# Minibinder design against an HTH LytTR-type domain

The target was an HTH LytTR-type domain-containing protein from Paenibacillus.

Target sequence: MDHIIVQRKEGKKINDEAEWLKIVDIKSSSKELINGKKEYKTVFHTDGGDFIYCTSNDAIMHLMHKHHGLVVVDRGRMGNLYHAEHIDYEKGKMFFDVQANDYIEIIGDSRKSVVKEYFKKLFGKK

Starting binder sequence: NLSLAEVFFIIFNNPGLLKEFLEQFGQLLENFFLVLEYYEEIYEEELEAGDESEEEVEERFEENIEEAVEDFKEQLPMFLKLKAHKVEKFAEEQ

Folding the sequences together gives this model.
């Protein structure tokens, strides 16, 4: 699984035309309530903008966790460890840039521990 | 605006378009099959764990498979529309 079909999201506006999104370009995801719908949908955040997954399917998020380095950082939010420049576990911040301007928050000691263990699994054979 | 038949006619007569179409359709199918495989694995794990009745586990599995099929039914027309736009742009550039 290298690409998924998505729609570009510009604020509240969702483009009717589909695009292929490379999974490796995904920095983070959030579940957001879209256009008065009662169902949350997954939004993928990239340097090239935001994209909505065209259907609601939790399997895709599990596959991204298992194979692509996404980890839960908060309720309905994931961060991609392959995009992490630095993780400050005390402050609970995963930074995507050297200037520390682009980050997401890791909420709760339990999630910080999970992120730390997954980081060791992906990168940390000493 | 091209009909679907006209879109496929152009694709099959242009090897670069055909290669891209087959690769991307293959990716769409692979994504669908990976989702099905995930739900089958979860189903087997839940049965083996024995923490719930087999009836509850089977019902959830059937719901998950149905959702995966509905997702694919939504993605396929989006893919075909994406390909039709690519082909129409190609034809304009000729």
């Amino acid at each position: 699984m290298d690409h998924i079909i998505v729609q570009r999201k510009e604020g509240k506006k969702i483009n009717d035309e589909a695009e292929w999104l490379k999974i490796v370009d995904i920095k983070s995801s959030s579940k957001e309530l879209i256009n008065g719908k009662k169902e949350y949908k997954t939004v993928f955040h990239t340097d090239g903008g935001d994209f909505i997954y065209c259907t609601s399917n939790d399997a895709i998020m599990h596959l991204m966790h298992k194979h692509h380095g996404l980890v839960v950082v908060d309720r309905g939010r994931m961060g991609n460890l392959y995009h992490a420049e630095h993780i400050d576990y005390e402050k609970g911040k995963m930074f995507f840039d050297v200037q520390a301007n682009d980050y997401i928050e890791i909420i709760g000691d339990s999630r910080k521990s999970v992120v730390k263990e997954y980081f060791k699994k992906l990168f940390g054979k000493k | 605006n091209l009909s679907l038949a006209e879109v496929f006619f152009i694709i099959f007569n242009n090897p670069g378009l055909l290669k891209e179409f087959l690769e991307q359709f293959g990716q769409l199918l692979e994504n669908f099959f990976l989702v099905l495989e995930y739900y089958e694995e979860i189903y087997e794990e839940e049965l083996e764990a024995g923490d719930e009745s087999e009836e509850e586990v089977e019902e959830r599995f059937e719901e998950n498979i149905e959702e995966a099929v509905e997702d694919f039914k939504e993605q396929l027309p989006m893919f075909l529309k994406l390909k039709a736009h690519k082909v129409e742009k190609f034809a304009e550039e000729q």

All structures and binding outcomes here are computational predictions, and none was measured in an assay.

## Leu34 to Ile, Ala68 to Glu, Gln75 to His

With these binder mutations, predicted binding appeared greatly diminished relative to the starting design. In helix 3, His75 packed against target Ile5, Tyr53 and Cys54 but lacked the glutamine's hydrogen bond to Tyr53. Ile34 added contact with target Leu63, and Glu68 remained peripheral. Elsewhere, binder Glu41 lost its salt bridge to target Lys66, and binder Glu67 came near the like-charged target Glu39. These polar changes may have outweighed the added packing. The starting design remained the current lead.

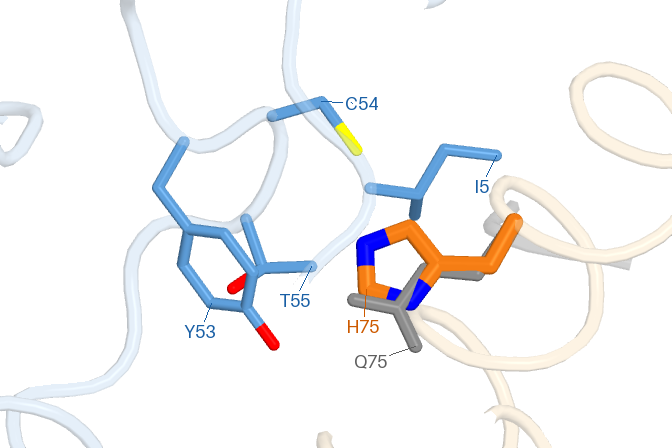
Gln75 to His near target Ile5, Tyr53 and Cys54, with the old side chain gray, the new one orange and target residues blue. Dashes in these pictures mark polar contacts in a single prediction; the description keeps to bonds found in a majority of the models.

## Gln24 to Arg, Gln75 to Glu, Met78 to Leu

Relative to the current lead, this candidate left the predicted association about the same. Glu75 preserved the hydrogen bond to target Tyr53. Arg24, in helix 2, packed against target Trp20 without the former hydrogen bond, and Leu78 lost methionine's contacts with target Ile5 and Ala18. New hydrogen bonds to target His3 and Glu17 may have compensated. The mutations were not kept.

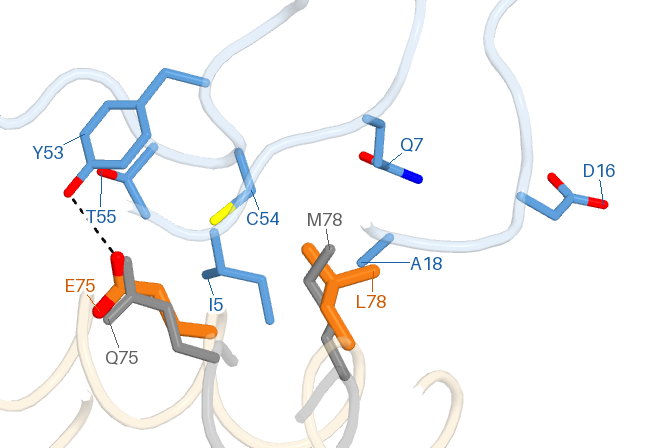
Met78 to Leu and Gln75 to Glu near target Ile5, Gln7, Ala18 and Tyr53.

## Gln75 to Asn, Met78 to Leu, Lys81 to Asn

Predicted affinity increased with this candidate. The shorter amide of Asn75 still hydrogen-bonded to target Tyr53, and this time Leu78 retained methionine's packing against target Ile5, Gln7, Ala18 and Cys54. Whereas Lys81 had made no steady contact, Asn81 hydrogen-bonded to the backbone of target Ala18. Adding a polar contact while preserving the greasy ones plausibly helped, though no single mutation could be credited. All three passed into the current lead.

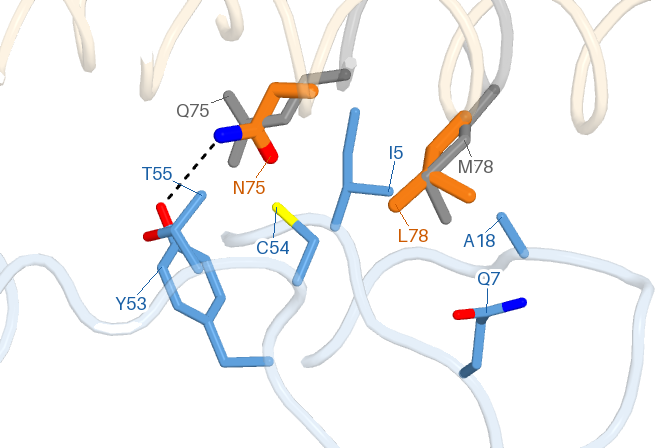
Met78 to Leu and Gln75 to Asn near target Ile5, Ala18, Tyr53 and Cys54.

## Gly26 to Ala, Gln27 to Ala, Asp71 to Asn, Glu74 to Lys

For this candidate, modelled binding probably deteriorated. Position 26 stayed off the interface, but Ala27 was too short to maintain glutamine's packing against target Trp20. Asn71 kept the hydrogen bond to target Thr55 while losing contact with Asn57, and Lys74 no longer touched Thr55. Thinner coverage of both patches may explain the decline, and the candidate was dropped.

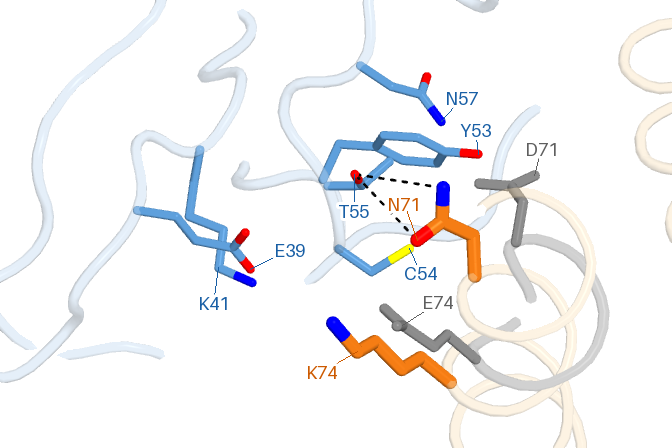
Asp71 to Asn and Glu74 to Lys near target Cys54, Thr55 and Asn57.

## Glu67 to Asn, Phe79 to Gln, Leu82 to Tyr

This candidate was predicted to bind more loosely than the current lead and was set aside. Phe79 had spanned target Ile5 and Trp20; Gln79 hydrogen-bonded to Trp20 but left Ile5. Tyr82 added contact with Ile5, while Asn67 only grazed target Asn57. A hydrogen bond may have been a poor substitute for an aromatic ring on this hydrophobic patch.

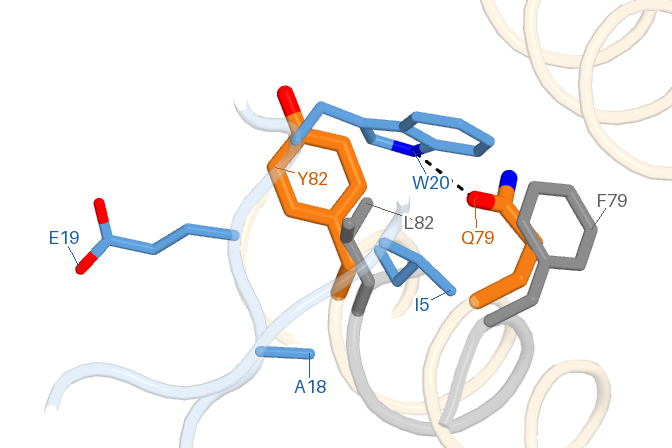
Leu82 to Tyr and Phe79 to Gln near target Ile5, Ala18, Glu19 and Trp20.

## Gln27 to Ala, Asn31 to Phe, Asp71 to Asn, Phe79 to His

The computed strength of binding shrank sharply, and the candidate was discarded. No reliable binding arrangement emerged, so new contacts could not be assigned. In the current lead, Asn31 hydrogen-bonded to the backbone of target His3, which a phenylalanine side chain cannot do. The mutations at 27 and 79 also altered two partners of target Trp20.

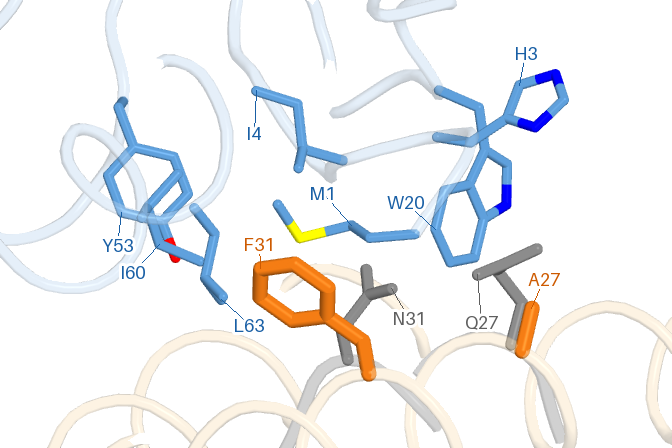
Asn31 to Phe and Gln27 to Ala, overlaid on the earlier design's pose near target Met1, His3 and Trp20.

## Glu41 to Gln, Glu74 to Asp, Phe79 to Val, Leu82 to Gln

In the presence of these mutations, predicted binding appeared diminished, so none was kept. Val79 still touched target Ile5 and Trp20, with a smaller side chain. Polar Gln82 retained only target Ala18, giving up leucine's contacts with Glu19 and Trp20. Asp74 lost target Cys54, and position 41 made no steady contact. Reduced hydrophobic cover around Trp20 was a likely contributor.

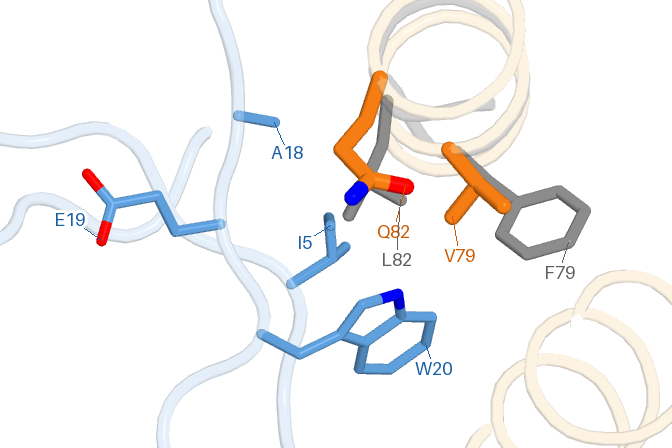
Leu82 to Gln and Phe79 to Val near target Ile5, Ala18, Glu19 and Trp20.

## Val35 to Ile, Tyr38 to Arg, Asp71 to Glu

Relative to the current lead, this candidate weakened the modelled association and was not adopted. Arg38 kept tyrosine's contact with target His62 but lost Leu63, which Ile35 now reached. The longer Glu71 hydrogen-bonded to target Tyr53 as well as Thr55, but left Asn57. Given these gains, the contacts did not clearly explain the decline.

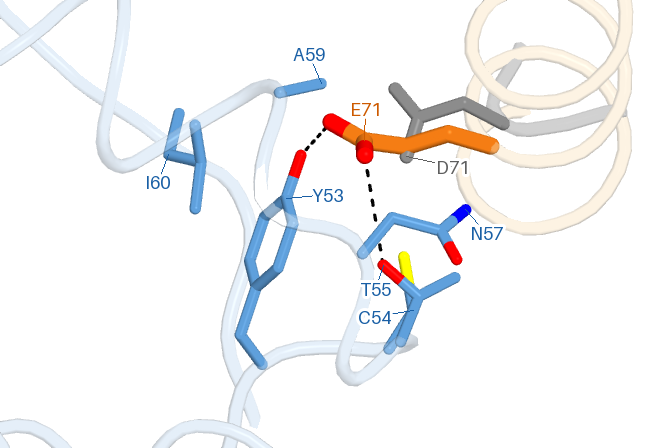
Asp71 to Glu near target Tyr53, Thr55 and Asn57.

## Gln24 to Arg, Glu41 to Asp, Glu67 to Arg

Predicted affinity roughly matched that of the current lead, which was retained. Arg24 again packed against target Trp20 without a hydrogen bond, Asp41 made no steady contact, and Arg67 only brushed target Asn57. Binder Asn81 also lost its backbone hydrogen bond to target Ala18. Neither hydrogen bond seemed indispensable.

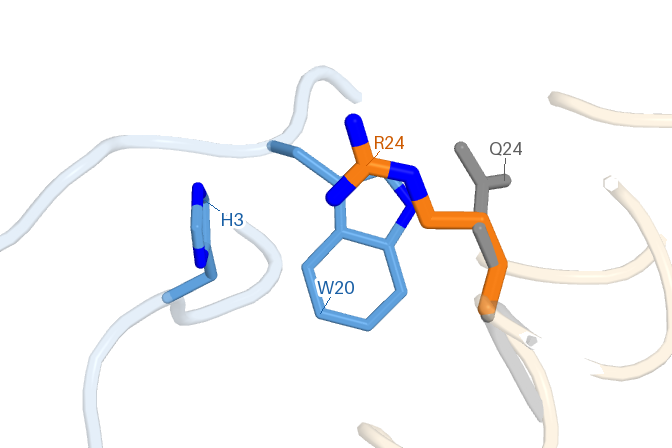
Gln24 to Arg near target His3 and Trp20.

## Glu30 to Ile, Tyr38 to Phe, Ala68 to Leu, Leu82 to Met

Modelled binding probably deteriorated for this candidate, and it was dropped. Phe38 added target Ala59 to tyrosine's contacts, and Met82 matched leucine's packing against target Ala18, Glu19 and Trp20. Ile30 and Leu68 added hydrophobic bulk without engaging the target. Binder Asn81 lost its hydrogen bond, but the previous candidate had tolerated that, leaving the cause unclear.

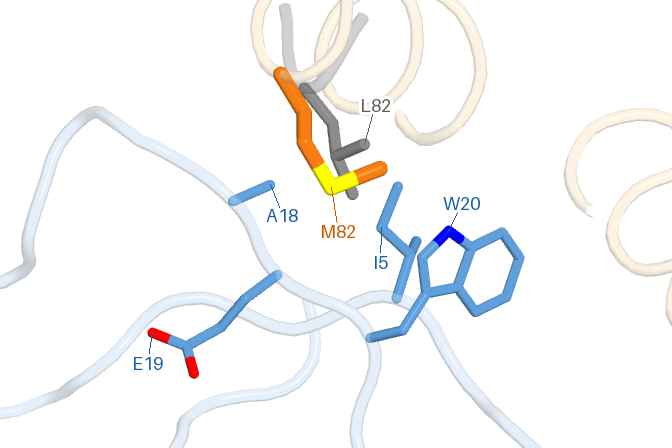
Leu82 to Met near target Ala18, Glu19 and Trp20.

## Glu67 to Gln, Glu74 to Lys, Phe79 to His, Leu82 to Tyr

This candidate was predicted to bind far more loosely and was discarded. His79, like glutamine earlier, traded contact with target Ile5 for a hydrogen bond to Trp20. This time Tyr82 did not reach Ile5 either. Gln67 made only glancing contacts, and Lys74 sat near target Lys41, so charge repulsion may have compounded the lost packing.

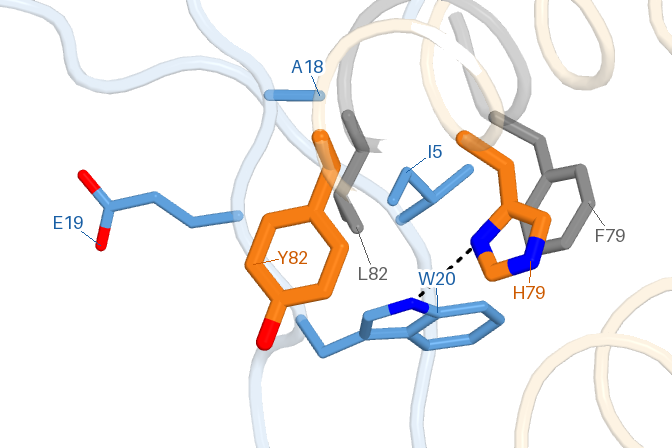
Leu82 to Tyr and Phe79 to His near target Ile5 and Trp20.

## Gln24 to Ala, Glu67 to Lys, Leu82 to Ala

The predicted strength of binding fell steeply, and the current lead stood. Ala82 touched only target Ala18, its methyl group falling short of Glu19 and Trp20. Ala24 lost the hydrogen bond to target Trp20, and Lys67 scarcely met target Asn57. Since similar losses at 24 and 67 had been tolerated, the truncation at 82 was the likeliest cause.

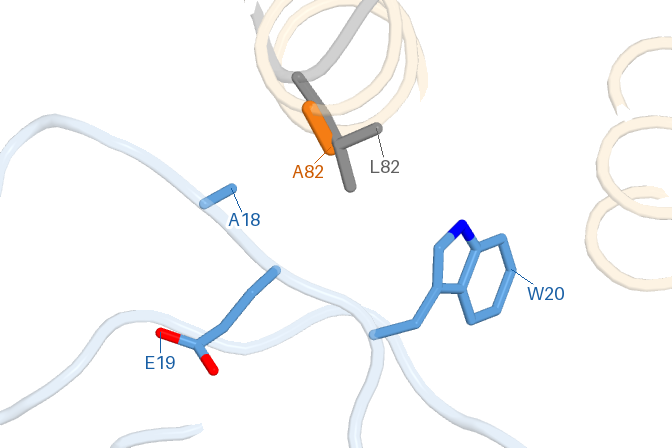
Leu82 to Ala near target Ala18, Glu19 and Trp20.

## Gln24 to Gly, Tyr38 to Ser, His85 to Lys

With these mutations, computed binding appeared diminished, and none was kept. Gly24 nearly lost contact with target Trp20, and Ser38 could hardly reach target His62 and Leu63, where the tyrosine ring had rested. Lys85 packed against target Glu17 as histidine had. The lost side-chain bulk probably mattered, and glycine may also have destabilized helix 2.

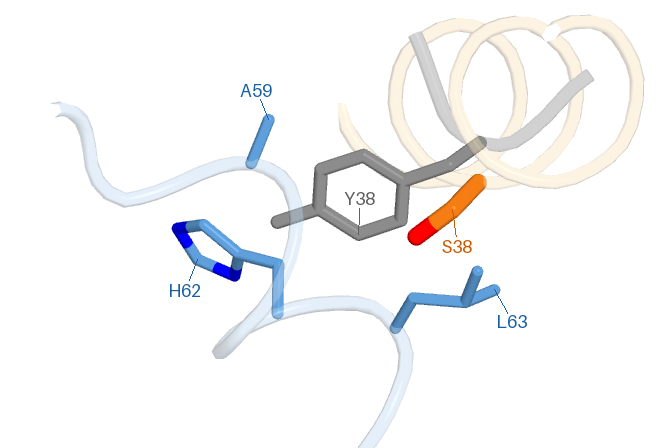
Tyr38 to Ser near target Ala59, His62 and Leu63.

## Asp71 to Asn, Leu82 to Tyr, Glu88 to Ala, Lys89 to Arg

Relative to the current lead, this candidate strengthened the predicted association. Tyr82 kept leucine's contacts and added target Ile5, now with binder Phe79 intact. Arg89 formed a salt bridge with target Glu17, which lysine had only grazed. Asn71 kept its hydrogen bond to target Thr55 and exchanged packing against Asn57 for Cys54, while position 88 stayed off the interface.

Tyr82 and Asn71 had both appeared in weaker candidates, so their value may have depended on the accompanying mutations. All four changes entered the current lead.

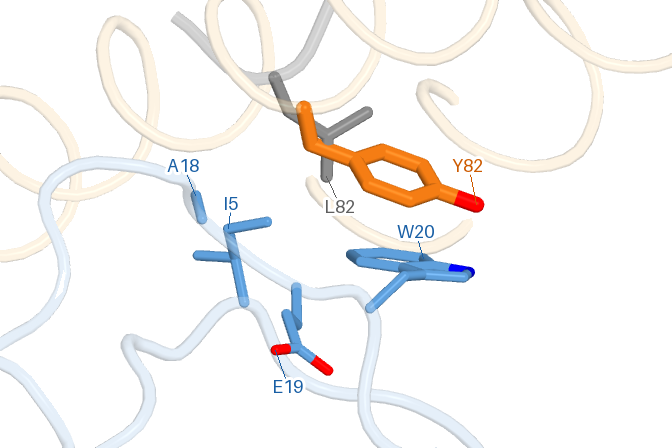
Leu82 to Tyr near target Ile5, Ala18, Glu19 and Trp20.

## Leu29 to Glu, Asn31 to Leu, Phe79 to His

Predicted affinity decreased sharply, and the candidate was set aside. The complex could not be modelled with confidence. Leu29 had made no steady target contact, but Leu31 could not supply asparagine's hydrogen bond to the backbone of target His3. His79 had earlier allowed a defined pose, whereas both candidates that also replaced Asn31 had none, suggesting that Asn31 helped anchor the binder.

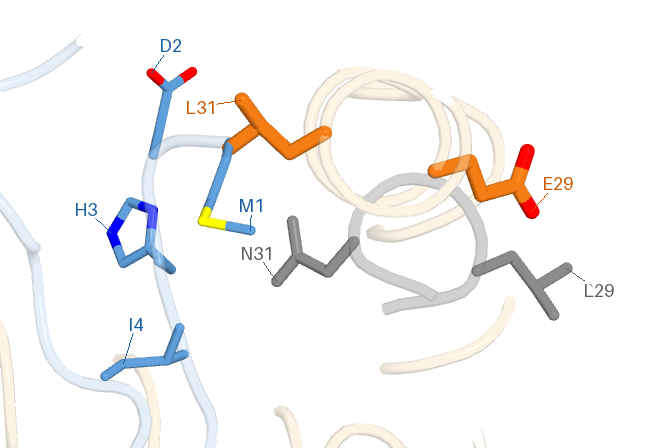
Asn31 to Leu and Leu29 to Glu, overlaid on the earlier design's pose near target Met1, Asp2 and His3.

## Gln27 to Thr, Leu28 to Val, Leu34 to Tyr, Tyr38 to Asn

For this candidate, modelled binding probably deteriorated severely, so it was dropped. Thr27 and Val28 still touched target Trp20, though Thr27 lost Asp2. Tyr34 gained a hydrogen bond to target His67, but the small Asn38 abandoned target Ala59 and His62. Binder Phe79 also lost target Ile5. Besides the lost packing, two new beta-branched residues may have strained helix 2.

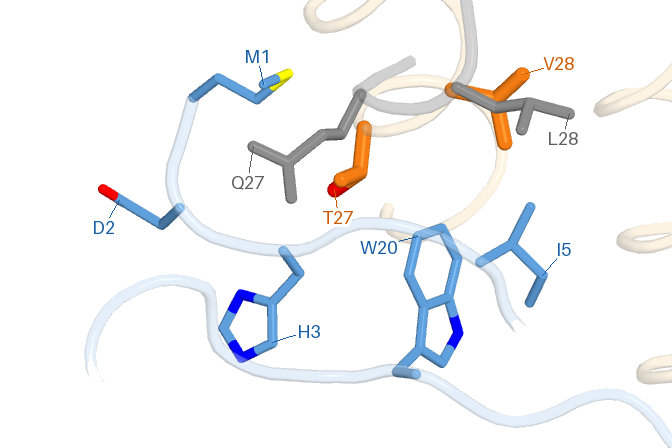
Gln27 to Thr and Leu28 to Val near target Asp2 and Trp20.

## Leu78 to Phe, Phe79 to Gln, Tyr82 to Trp, His85 to Arg

This candidate was predicted to bind much more loosely and was not adopted. It yielded no trustworthy pose. Positions 78, 79 and 82 had all packed against target Ile5, and His85 against target Glu17. Enlarging two of the Ile5 partners while making the third polar may have spoiled their joint fit.

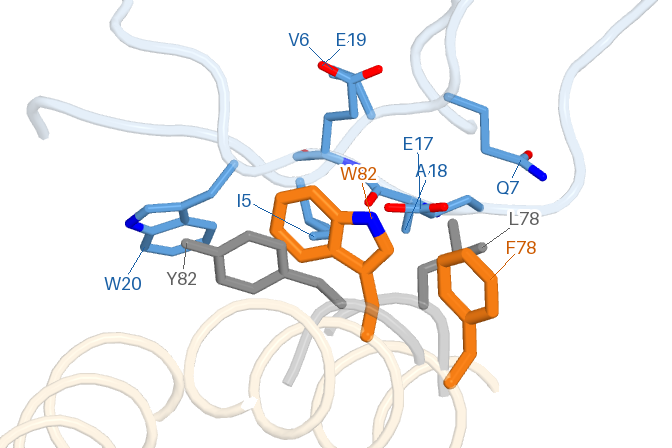
Tyr82 to Trp and Leu78 to Phe, overlaid on the earlier design's pose near target Ile5, Gln7, Ala18 and Trp20.

## Gln27 to His, Leu78 to Ile, Phe79 to Tyr, Tyr82 to Met

The computed strength of binding shrank, and the mutations were not kept. Tyr79 and Met82 preserved their predecessors' contacts, and His27 exchanged target Asp2 for His3. Ile78 gained target Cys54 but lost Gln7 and Ala18, while binder Asn75 lost its contact with target Ile5 and its hydrogen bond to Tyr53. Isoleucine's different branching may have disturbed this part of helix 3.

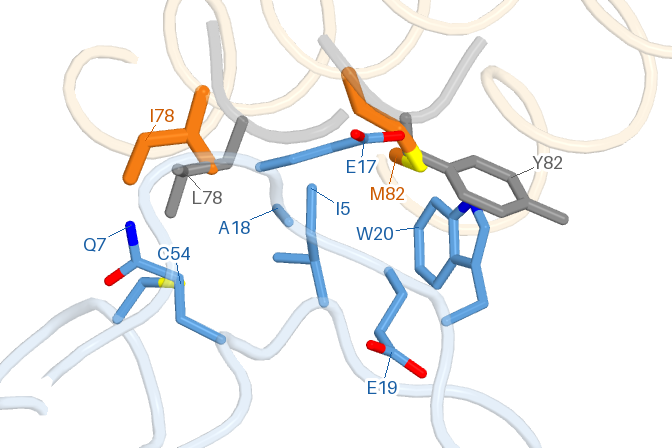
Tyr82 to Met and Leu78 to Ile near target Ile5, Gln7, Ala18 and Cys54.

## The final design

The best design carried Asp71 to Asn, Gln75 to Asn, Met78 to Leu, Lys81 to Asn, Leu82 to Tyr, Glu88 to Ala and Lys89 to Arg, all in helix 3. It had a confidently modelled interface and was predicted to bind better than the starting design.

Final binder sequence: NLSLAEVFFIIFNNPGLLKEFLEQFGQLLENFFLVLEYYEEIYEEELEAGDESEEEVEERFEENIEEAVENFKENLPLFLNYKAHKVARFAEEQ

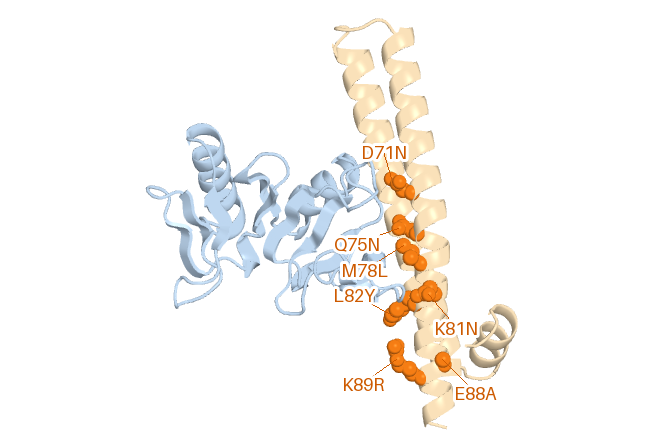
The final complex, with the target pale blue, the binder pale orange and side chains that differ from the start as orange spheres.

## What this target wants from a binder

The predictions favored hydrophobic cover over the target's strand residues Ile5 and Trp20, supplied by binder Leu78, Phe79 and Tyr82, with Gln27 and Leu28 also against Trp20. On the target's helix, they favored a large ring at binder position 38, supported by Leu34 and Val35. Every candidate that replaced Phe79 or Tyr38 fared worse, though always alongside other mutations.

Around this core, the predictions favored short amides: binder Asn31 and Asn81 for the backbone of target His3 and Ala18, and Asn71 and Asn75 for target Thr55 and Tyr53. Binder Arg89 complemented the charge of target Glu17, while positions 24, 41 and 67 tolerated some change.

The predictions disfavored polar or small residues at binder positions 38, 79 and 82, hydrophobic replacements for Asn31, and lysine at 74, which could approach target Lys41.